# Reading an antibody interface on a helicase associated domain

A glutamate stands out on one helix of this site, a negative charge beside a stretch of alanines and leucines. The target is a helicase associated domain protein from Streptomyces, possibly a single domain of it, and the binder is an antibody Fv.

Target sequence: MSLTHCPKTEKSHAEARKGGSPAFERGLAALAQYKARTGSVGPVSRSHIEVLPDGTQVRLGVFLSNSKSRRAKLSTDKLQQLAAVGLDWAS

Starting binder: VH: EVQLQESGAELVRPGTSVKMSCKAAGYTFTYYEIGWVKQRPGHGLEWIGDIGPGTGKTNYNEKFKGKATLTADTSSSTAYMQLSSLTSEDSALYYCARGRFILLGILDYWGQGTLVTVSA VL: DIVMTQSPASLSASVGETVTITCRASENIKNELTWYQQKQGKSPQLLVYNRKFLKEGVPSRFSGSGSGTQFSLKINSLQPEDFGSYYCQHGYKNPYTFGTGTKLEIK

Predicted structure:
């Protein structure tokens, strides 16, 4: 694969080995938590940070904004999951 | 790969309690809910309740309040269900399953089931 | 509680046929309908969520449709591995009840 396997970012590499898309899974978990707490998927301020039960801070507003603007690059599976939570632009 | 491994079959007496486990692997345990489902021949599938492991928050089917108690241990990535005051009506196969979206009733990965037999 | 009624309760079909299973909710559940497949002696498996989205890896011969109170699961070109029981479930409000089930048998 690459020239030299990057020895750093061992934390990120370990998360990637769990399978799936860790950043997307964190974003989706944060969105689900937000919806459960508020009853709605939006509007969510771009600056909003959702804190998951393990203390992970997720920039949910950024996640949603970036996912919307880059939706043509999202897999069908990811778009369907976002649509199922209630995001109208993912339909 | 996502896996839910349930504890083994239980043969128990009426009036006692049983506690079964559901060990999760292959995903971040606190990002999803764990739901519990009862299956008996002739009664189909019944949703018992769910728990958010990170918060400990539970939702119970009113039918199972007082019968089932849901807990979770994040350090071991294990969810538990305790059934109390057992009767023959509690003899069933009990599944744990991962909830994909909180409060949406979408169970995307299932354990193999724990068989509980209540016999005098 | 929202009652989920499936029909038919039992269905026999040959490999290659197209079959449709229906699920009716006693109240409007909007799009919050999930389909599961349970093969004999196995745990249920997610097939379809939000009435029409296939779980990753589910063959495209499966399709879900409907909204409100009437939903369908269609299996085009039935295969031997599709035999088993099918259950719907709503996610609209507690309790998240399952349908009565449909057993699909291969002729």
């Amino acid at each position: 694969m690459s020239l030299t396997h990057c020895p750093k970012t061992e934390k990120s590499h370990a998360e990637a080995r769990k399978g799936g898309s860790p950043a997307f899974e964190r974003g989706l978990a944060a969105l689900a938590q937000y919806k459960a707490r508020t009853g709605s998927v939006g509007p969510v301020s771009r600056s909003h940070i959702e804190v998951l039960p393990d203390g992970t801070q997720v920039r949910l507003g950024v996640f949603l904004s970036n996912s919307k603007s880059r939706r043509a690059k999202l897999s069908t599976d990811k778009l369907q999951q976002l649509a199922a939570v209630g995001l109208d632009w993912a339909s | 790969e996502v896996q839910l491994q349930e504890s083994g079959a239980e043969l128990v007496r009426p009036g006692t309690s049983v506690k079964m486990s559901c060990k999760a692997a292959g995903y971040t345990f606190t990002y999803y809910e764990i739901g519990w489902v009862k299956q008996r021949p002739g009664h189909g599938l019944e949703w018992i309740g769910d728990i958010g492991p990170g918060t400990g928050k539970t939702n119970y089917n009113e039918k199972f309040k007082g019968k089932a108690t849901l807990t979770a241990d994040t350090s071991s990535s294990t969810a538990y269900m305790q059934l109390s005051s057992l009767t023959s009506e509690d003899s069933a196969l009990y599944y744990c399953a991962r909830g994909r979206f909180i409060l949406l009733g979408i169970l995307d990965y299932w354990g193999q089931g724990t068989l509980v037999t209540v016999s005098a | 509680d929202i009652v989920m009624t499936q029909s038919p309760a039992s269905l026999s079909a040959s490999v290659g046929e197209t079959v449709t299973i229906t699920c009716r909710a006693s109240e409007n559940i909007k799009n919050e309908l999930t389909w599961y497949q349970q093969k004999q002696g196995k745990s249920p498996q997610l097939l379809v969520y939000n009435r029409k989205f296939l779980k990753e890896g589910v063959p495209s011969r499966f399709s879900g449709s409907g909204s409100g109170t009437q939903f369908s699961l269609k299996i085009n070109s039935l295969q031997p591995e599709d035999f088993g029981s099918y259950y719907c479930q709503h996610g609209y409000k507690n309790p998240y009840t399952f349908g009565t089930g449909t057993k699909l048998e291969i002729k």

All structures and binding effects here are computed, not measured. Binder residues carry H: (heavy) or L: (light) and are numbered sequentially along each chain, while target residues have no prefix. Each candidate is built from and compared with the baseline, the best design so far.

## Asparagine in place of H:Ile102, tyrosine in place of L:Phe53

What does added polarity do?

Prediction: Binding is expected to be much weaker. Originally H:Ile102 rests against Ala36, and L:Phe53 against Gln80 and Ala83. The candidate has no reliable placement, so contacts cannot explain the loss.

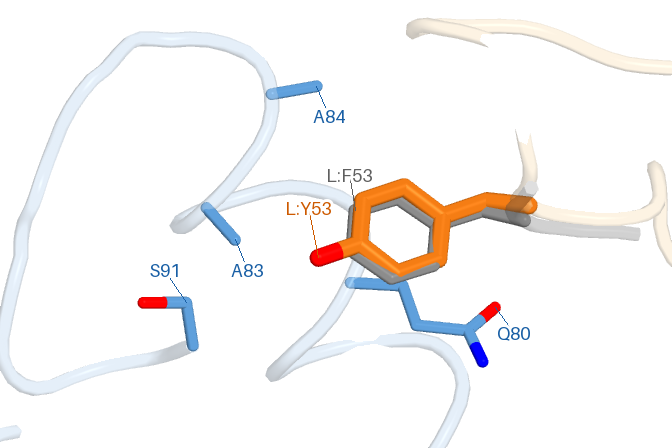
Tyrosine (orange) in place of L:Phe53 (gray), with the target's Gln80, Ala83 and Ala84 (blue). Dashes in these pictures mark polar contacts in a single prediction; the text counts only contacts that most of the models share.

## Histidine in place of H:Tyr31, leucine in place of H:Phe101

How do smaller side chains fare?

Prediction: This is a much poorer predicted binder. H:Tyr31 lies against Arg26, Ala29 and Leu52, and H:Phe101 against Leu28 and Val85. The replacements may cover these patches less well, but their positions are uncertain.

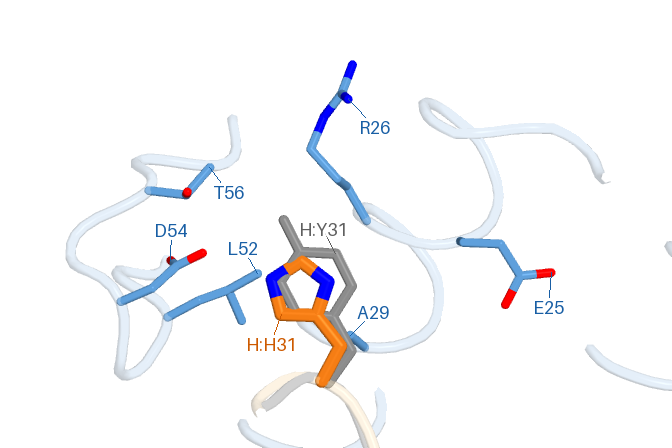
Histidine in place of H:Tyr31, overlaid on the earlier pose near Arg26, Ala29 and Leu52.

## Leucine in place of H:Thr30, serine in place of H:Ile102

What if one loop gains hydrophobic bulk and another sheds it?

Prediction: Predicted binding is stronger, and both substitutions enter the baseline. In CDR-H1, leucine settles against Pro53 and Asp54, which threonine only grazes. In CDR-H3, serine keeps the Ala36 contact, adds Lys35 and hydrogen-bonds to the Ala32 backbone. H:Tyr31 also gains hydrogen bonds to Asp54 and Thr56, while H:Arg100 loses one to Gln81. Either substitution could account for the gain.

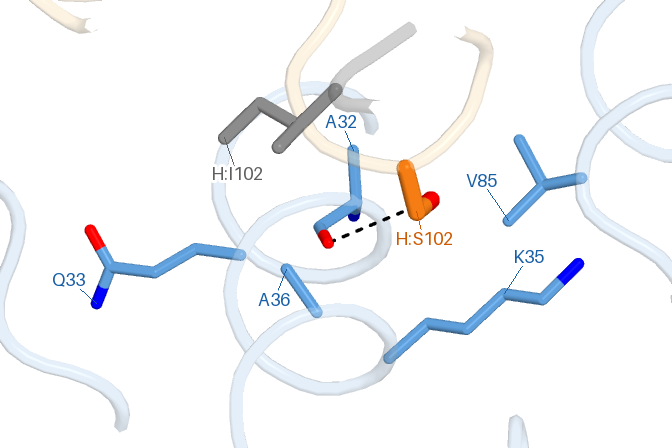
Serine in place of H:Ile102, with Ala32, Lys35 and Ala36.

## Glutamine in place of H:Tyr31, glycine in place of H:Tyr32

What follows from removing two neighboring rings?

Prediction: A much weaker binder is expected, with no dependable pose. The baseline's tyrosines hydrogen-bond to Asp54, Thr56 and Glu25, and H:Tyr31 also spans helix and loop. Losing both rings plausibly removes an anchor.

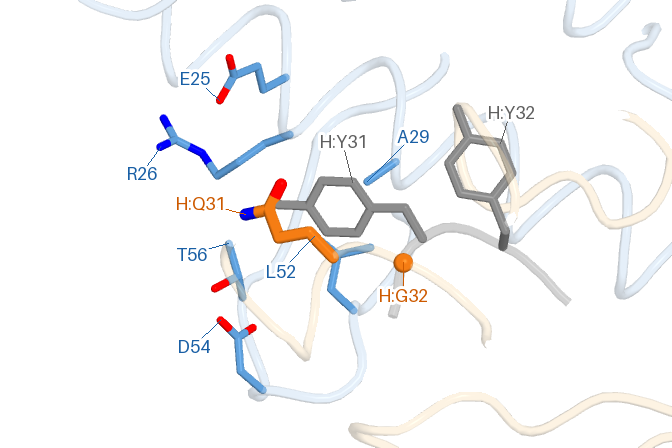
Glutamine and glycine in place of H:Tyr31 and H:Tyr32, with Glu25, Arg26 and Asp54.

## Tryptophan in place of H:Thr28, glutamate in place of H:Ser102

How are a large ring and a negative charge received?

Prediction: Predicted binding is much weaker. The binder shifts, and tryptophan reaches Lys8, whereas threonine has no steady partner. Glutamate touches Lys35 but lacks serine's Ala32 hydrogen bond and Ala36 contact, which may outweigh the new packing.

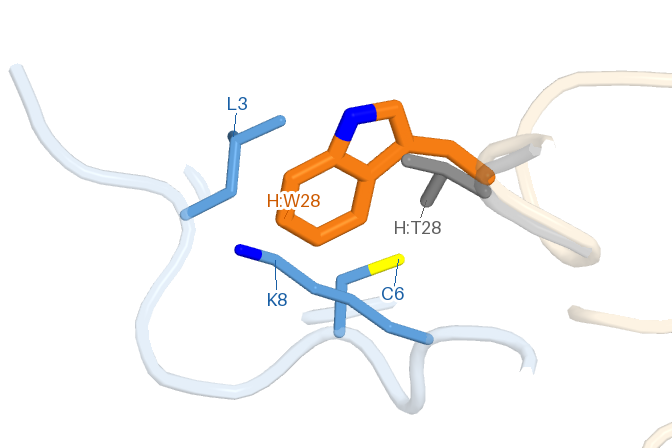
Tryptophan in place of H:Thr28 near Leu3, Cys6 and Lys8, with the old binder overlaid on the new pose.

## Tryptophan in place of H:Tyr31, tyrosine in place of L:Phe53

Does exchanging one aromatic for another matter?

Prediction: The candidate is a better predicted binder and becomes the baseline. Tryptophan keeps tyrosine's packing and Asp54 hydrogen bond, trades the Thr56 bond for packing, and adds Glu25. L:Tyr53 meets Gln80 and Ala83 as before, and H:Arg100 regains its Gln81 bond. The broader indole ring is a plausible cause, though it is not tested alone.

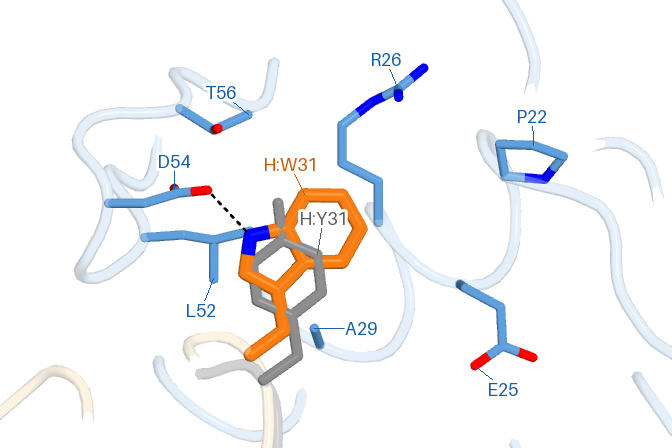
Tryptophan in place of H:Tyr31, with Glu25, Arg26, Ala29, Leu52 and Asp54.

## Isoleucine in place of H:Ser102, phenylalanine in place of L:Tyr53

What happens when two starting residues return?

Prediction: The result is a much poorer predicted binder. Both positions keep their packing partners, but isoleucine has no hydroxyl to bond with Ala32, a possible cause. H:Phe101 also moves from Gln33 and Pro53 to Leu28 and Val85.

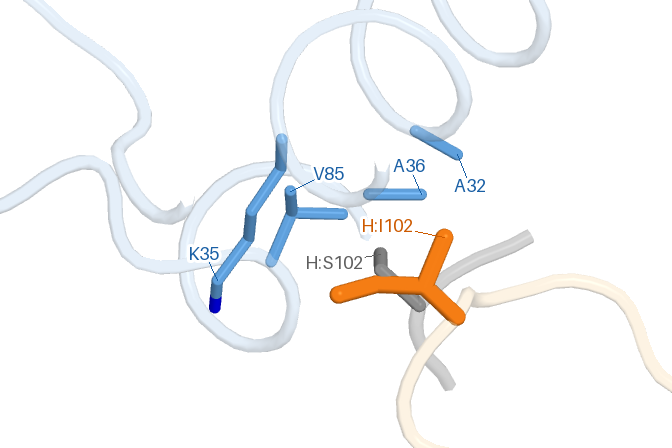
Isoleucine in place of H:Ser102, with Ala32, Lys35 and Ala36.

## Tyrosine in place of H:Phe101, phenylalanine in place of H:Leu103

How does a bulkier CDR-H3 fare?

Prediction: Expected binding is much weaker. Tyrosine keeps Ala32 and Gln33 but loses Pro53, phenylalanine meets Val85 as leucine does, and H:Ser102 loses Ala36. The added bulk may seat the loop less well against the helices.

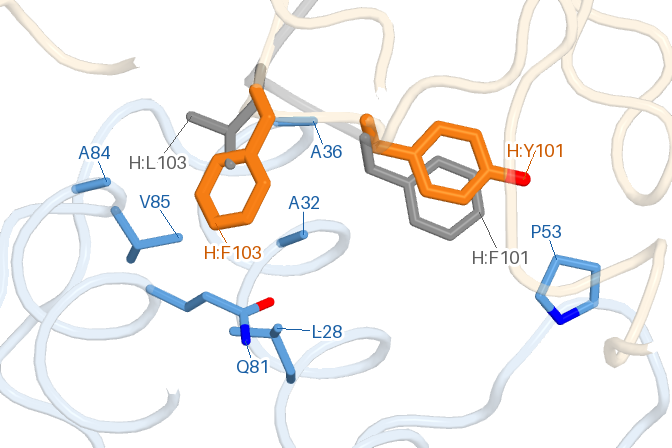
Tyrosine and phenylalanine in place of H:Phe101 and H:Leu103, with Ala32, Pro53 and Val85.

## Valine in place of H:Trp31, tryptophan in place of H:Ser102

What if tryptophan changes loops?

Prediction: This is expected to be a much weaker binder, and it cannot be placed with confidence. Valine probably cannot span Glu25 to Asp54 as the indole does, and tryptophan may crowd serine's spot beside Ala32.

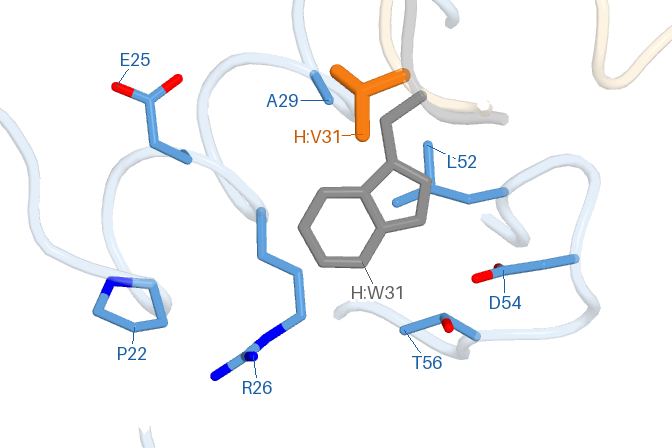
Valine in place of H:Trp31, overlaid on the earlier pose near Glu25, Arg26 and Asp54.

## Asparagine in place of H:Ser102, serine in place of L:Asn50

Are these small polar residues interchangeable?

Prediction: Predicted binding is much weaker. H:Asn102 only brushes Ala32 and Gln33, without serine's hydrogen bond, and L:Ser50 scarcely reaches Ala84, where asparagine packs. H:Arg100 loses its salt bridge to Glu25. Side-chain length seems to matter as well as polarity.

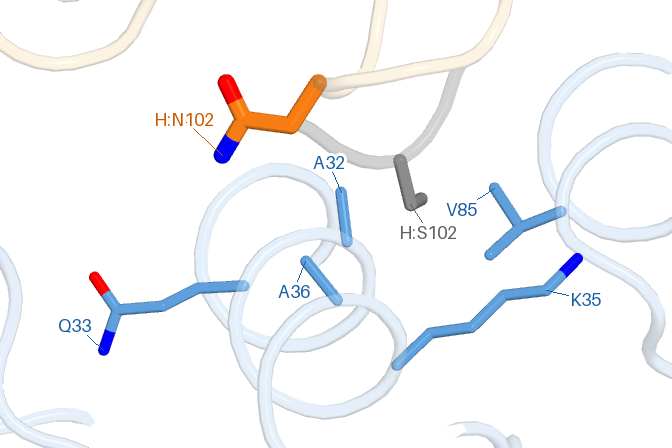
Asparagine in place of H:Ser102, with Ala32, Gln33 and Lys35.

## Threonine in place of H:Ser102, histidine in place of L:Asn50

What do an extra methyl and an imidazole bring?

Prediction: They give a poorer predicted binder. Histidine retains Ala84, and threonine retains Lys35 and Ala36. Yet the Ala32 hydrogen bond disappears, perhaps because branching turns the hydroxyl away, and H:Arg100 loses its Gln81 bond.

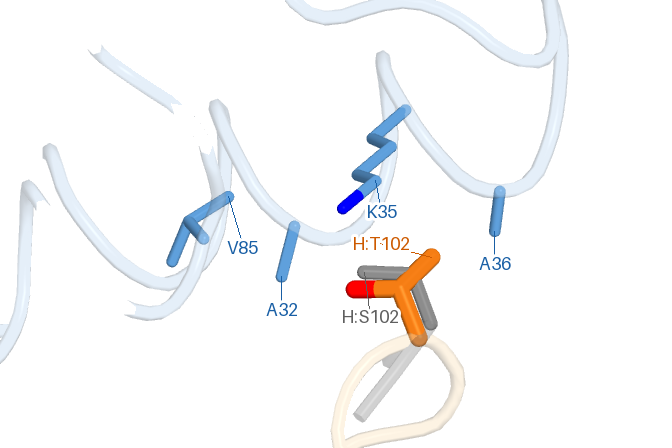
Threonine in place of H:Ser102, with Ala32, Lys35 and Ala36.

## Threonine in place of both H:Tyr27 and L:Glu56

What comes of giving up a ring and a charge?

Prediction: Binding is expected to be weaker. L:Thr56 hydrogen-bonds to Asp77, replacing a close approach of like charges, which looks favorable. However, H:Phe101 loses Ala32, Gln33 and Pro53. Neither residue at H:27 steadily touches the target, so the tyrosine may help by supporting loop shape.

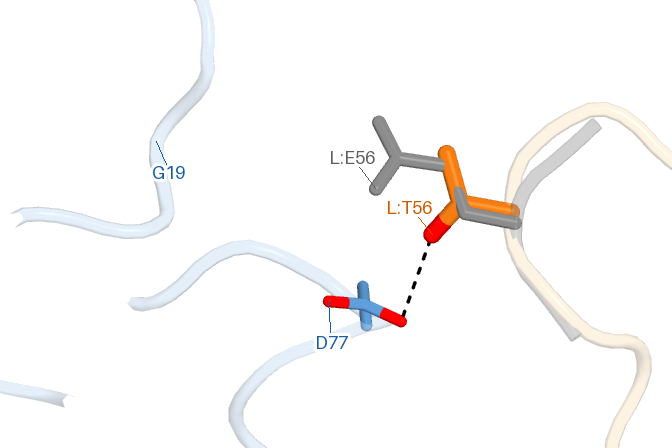
Threonine in place of L:Glu56, with Gly19 and Asp77.

## Histidine in place of H:Tyr32, serine in place of L:Tyr53

How does replacing a tyrosine on each chain turn out?

Prediction: Predicted binding is much weaker. The binder moves, histidine skims Ser45 and Ser47 instead of bonding to Glu25, and serine leaves Gln80 and Ala83. The H:Arg100 salt bridge also goes, suggesting that one or both tyrosines help orient the Fv.

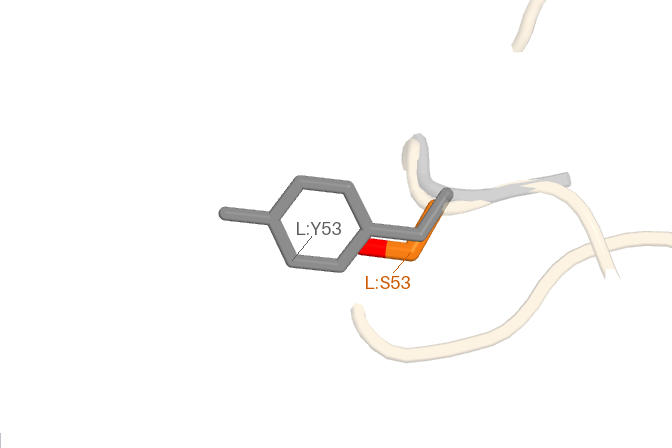
Serine in place of L:Tyr53, with the old binder overlaid on the new pose.

## Lysine in place of H:Tyr27, proline in place of H:Ser102

What do a positive charge and a stiffer backbone do?

Prediction: The candidate is a poorer predicted binder. Lysine, like tyrosine, finds no lasting partner. In a shifted pose, proline touches Ala32 and Ala36 but loses Lys35. It cannot donate serine's hydrogen bond, which may contribute.

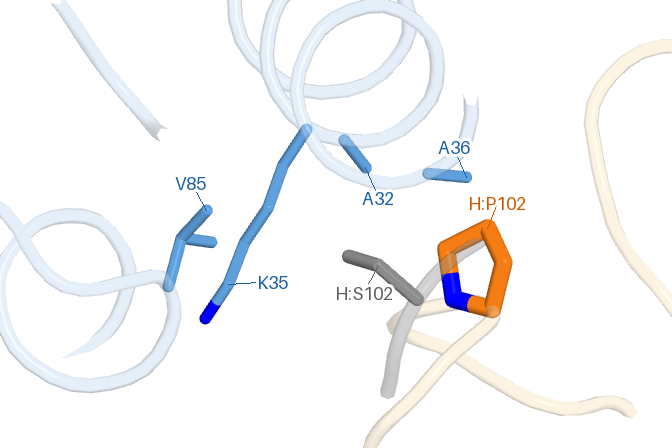
Proline in place of H:Ser102, with Ala32, Lys35 and Ala36.

## Alanine in place of H:Gly26, leucine in place of H:Trp31

How does a more aliphatic CDR-H1 perform?

Prediction: A much weaker binder is expected. Position H:26 has no steady contact either way. Leucine keeps Arg26, Ala29 and Leu52 but misses Glu25, Asp54 and Thr56, suggesting that hydrophobicity cannot replace the indole's reach and hydrogen bond.

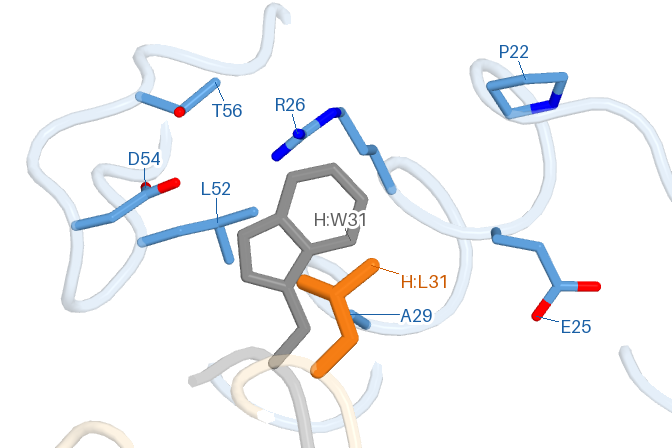
Leucine in place of H:Trp31, with Arg26, Ala29, Leu52 and Asp54.

## Aspartate in place of H:Gly26, histidine in place of L:Tyr53

What is the effect of an acid and a smaller ring?

Prediction: Predicted binding is much weaker. Aspartate, like glycine, makes no stable contact. Histidine holds Gln80 but loses Ala83, and H:Trp31 loses its packing against Asp54. These modest changes do not fully explain the drop.

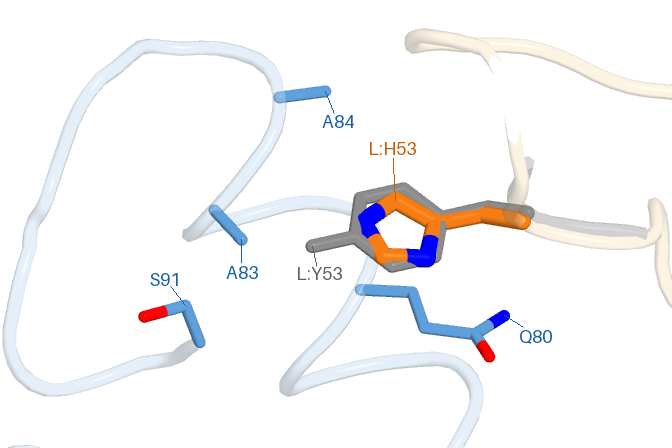
Histidine in place of L:Tyr53, with Gln80, Ala83 and Ala84.

## Tyrosine in place of H:Gly26, isoleucine in place of H:Phe101

What if CDR-H1 gains a ring and CDR-H3 gives one up?

Prediction: This is a better predicted binder, and both substitutions are kept. Neither new residue steadily touches the target, although the phenylalanine meets Ala32, Gln33 and Pro53. The pose shifts: H:Arg100 gains a hydrogen bond to the Glu25 backbone, and the H:Ser102 backbone bonds to Lys35. H:Trp31 leaves Leu52 and Asp54 and reaches Pro22. The benefit may come from this reseating along the helix, and neither substitution can be credited alone.

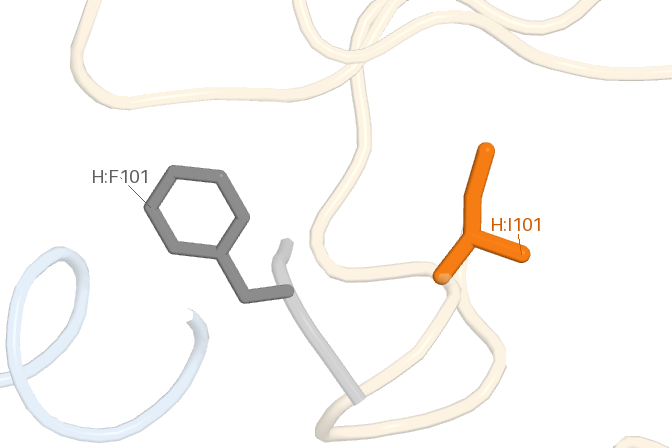
Isoleucine in place of H:Phe101, with the old binder overlaid on the new pose.

## The overall best design

That last candidate is the best, and a much better predicted binder than the start. It carries H:Tyr26, H:Leu30, H:Trp31, H:Ile101, H:Ser102 and L:Tyr53.

Final binder: VH: EVQLQESGAELVRPGTSVKMSCKAAYYTFLWYEIGWVKQRPGHGLEWIGDIGPGTGKTNYNEKFKGKATLTADTSSSTAYMQLSSLTSEDSALYYCARGRISLLGILDYWGQGTLVTVSA VL: DIVMTQSPASLSASVGETVTITCRASENIKNELTWYQQKQGKSPQLLVYNRKYLKEGVPSRFSGSGSGTQFSLKINSLQPEDFGSYYCQHGYKNPYTFGTGTKLEIK

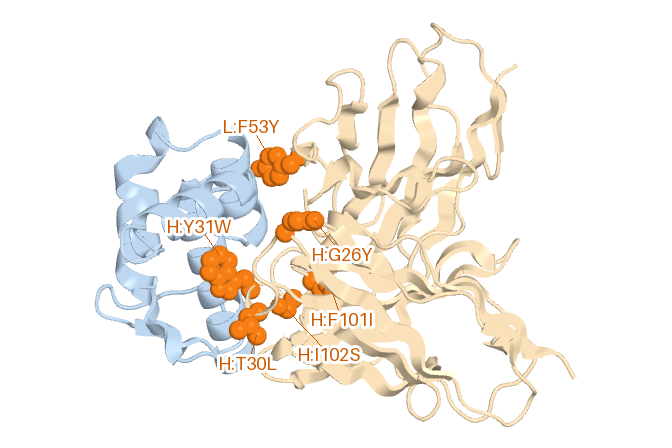
The final complex, with the target pale blue, the binder pale orange and the changed side chains as orange spheres.

## What this target wants from a binder

Because substitutions come in pairs, preferences at single positions are inferences.

Around Glu25, the predictions favor a broad aromatic at H:31, with tryptophan covering Pro22, Glu25, Arg26 and Ala29. H:Tyr32 supplies a hydrogen bond to the glutamate and H:Arg100 a salt bridge, while H:Leu30 rests against Asp54.

Beside Ala32 and Lys35, they favor a small serine at H:102. Aliphatic H:Leu103 and H:Leu104 cover the nonpolar patch of Leu28, Leu31, Ala32, Ala84 and Val85. The rings of L:Tyr49 and L:Tyr53, with L:Asn50, line the helix from Gln80 to Ala84.

The predictions argue against shrinking H:31, H:32 or L:53 and against enlarging H:102, even to threonine. They also favor judging the whole interface, since a new local contact can accompany weaker predicted binding, and a lost one can accompany stronger.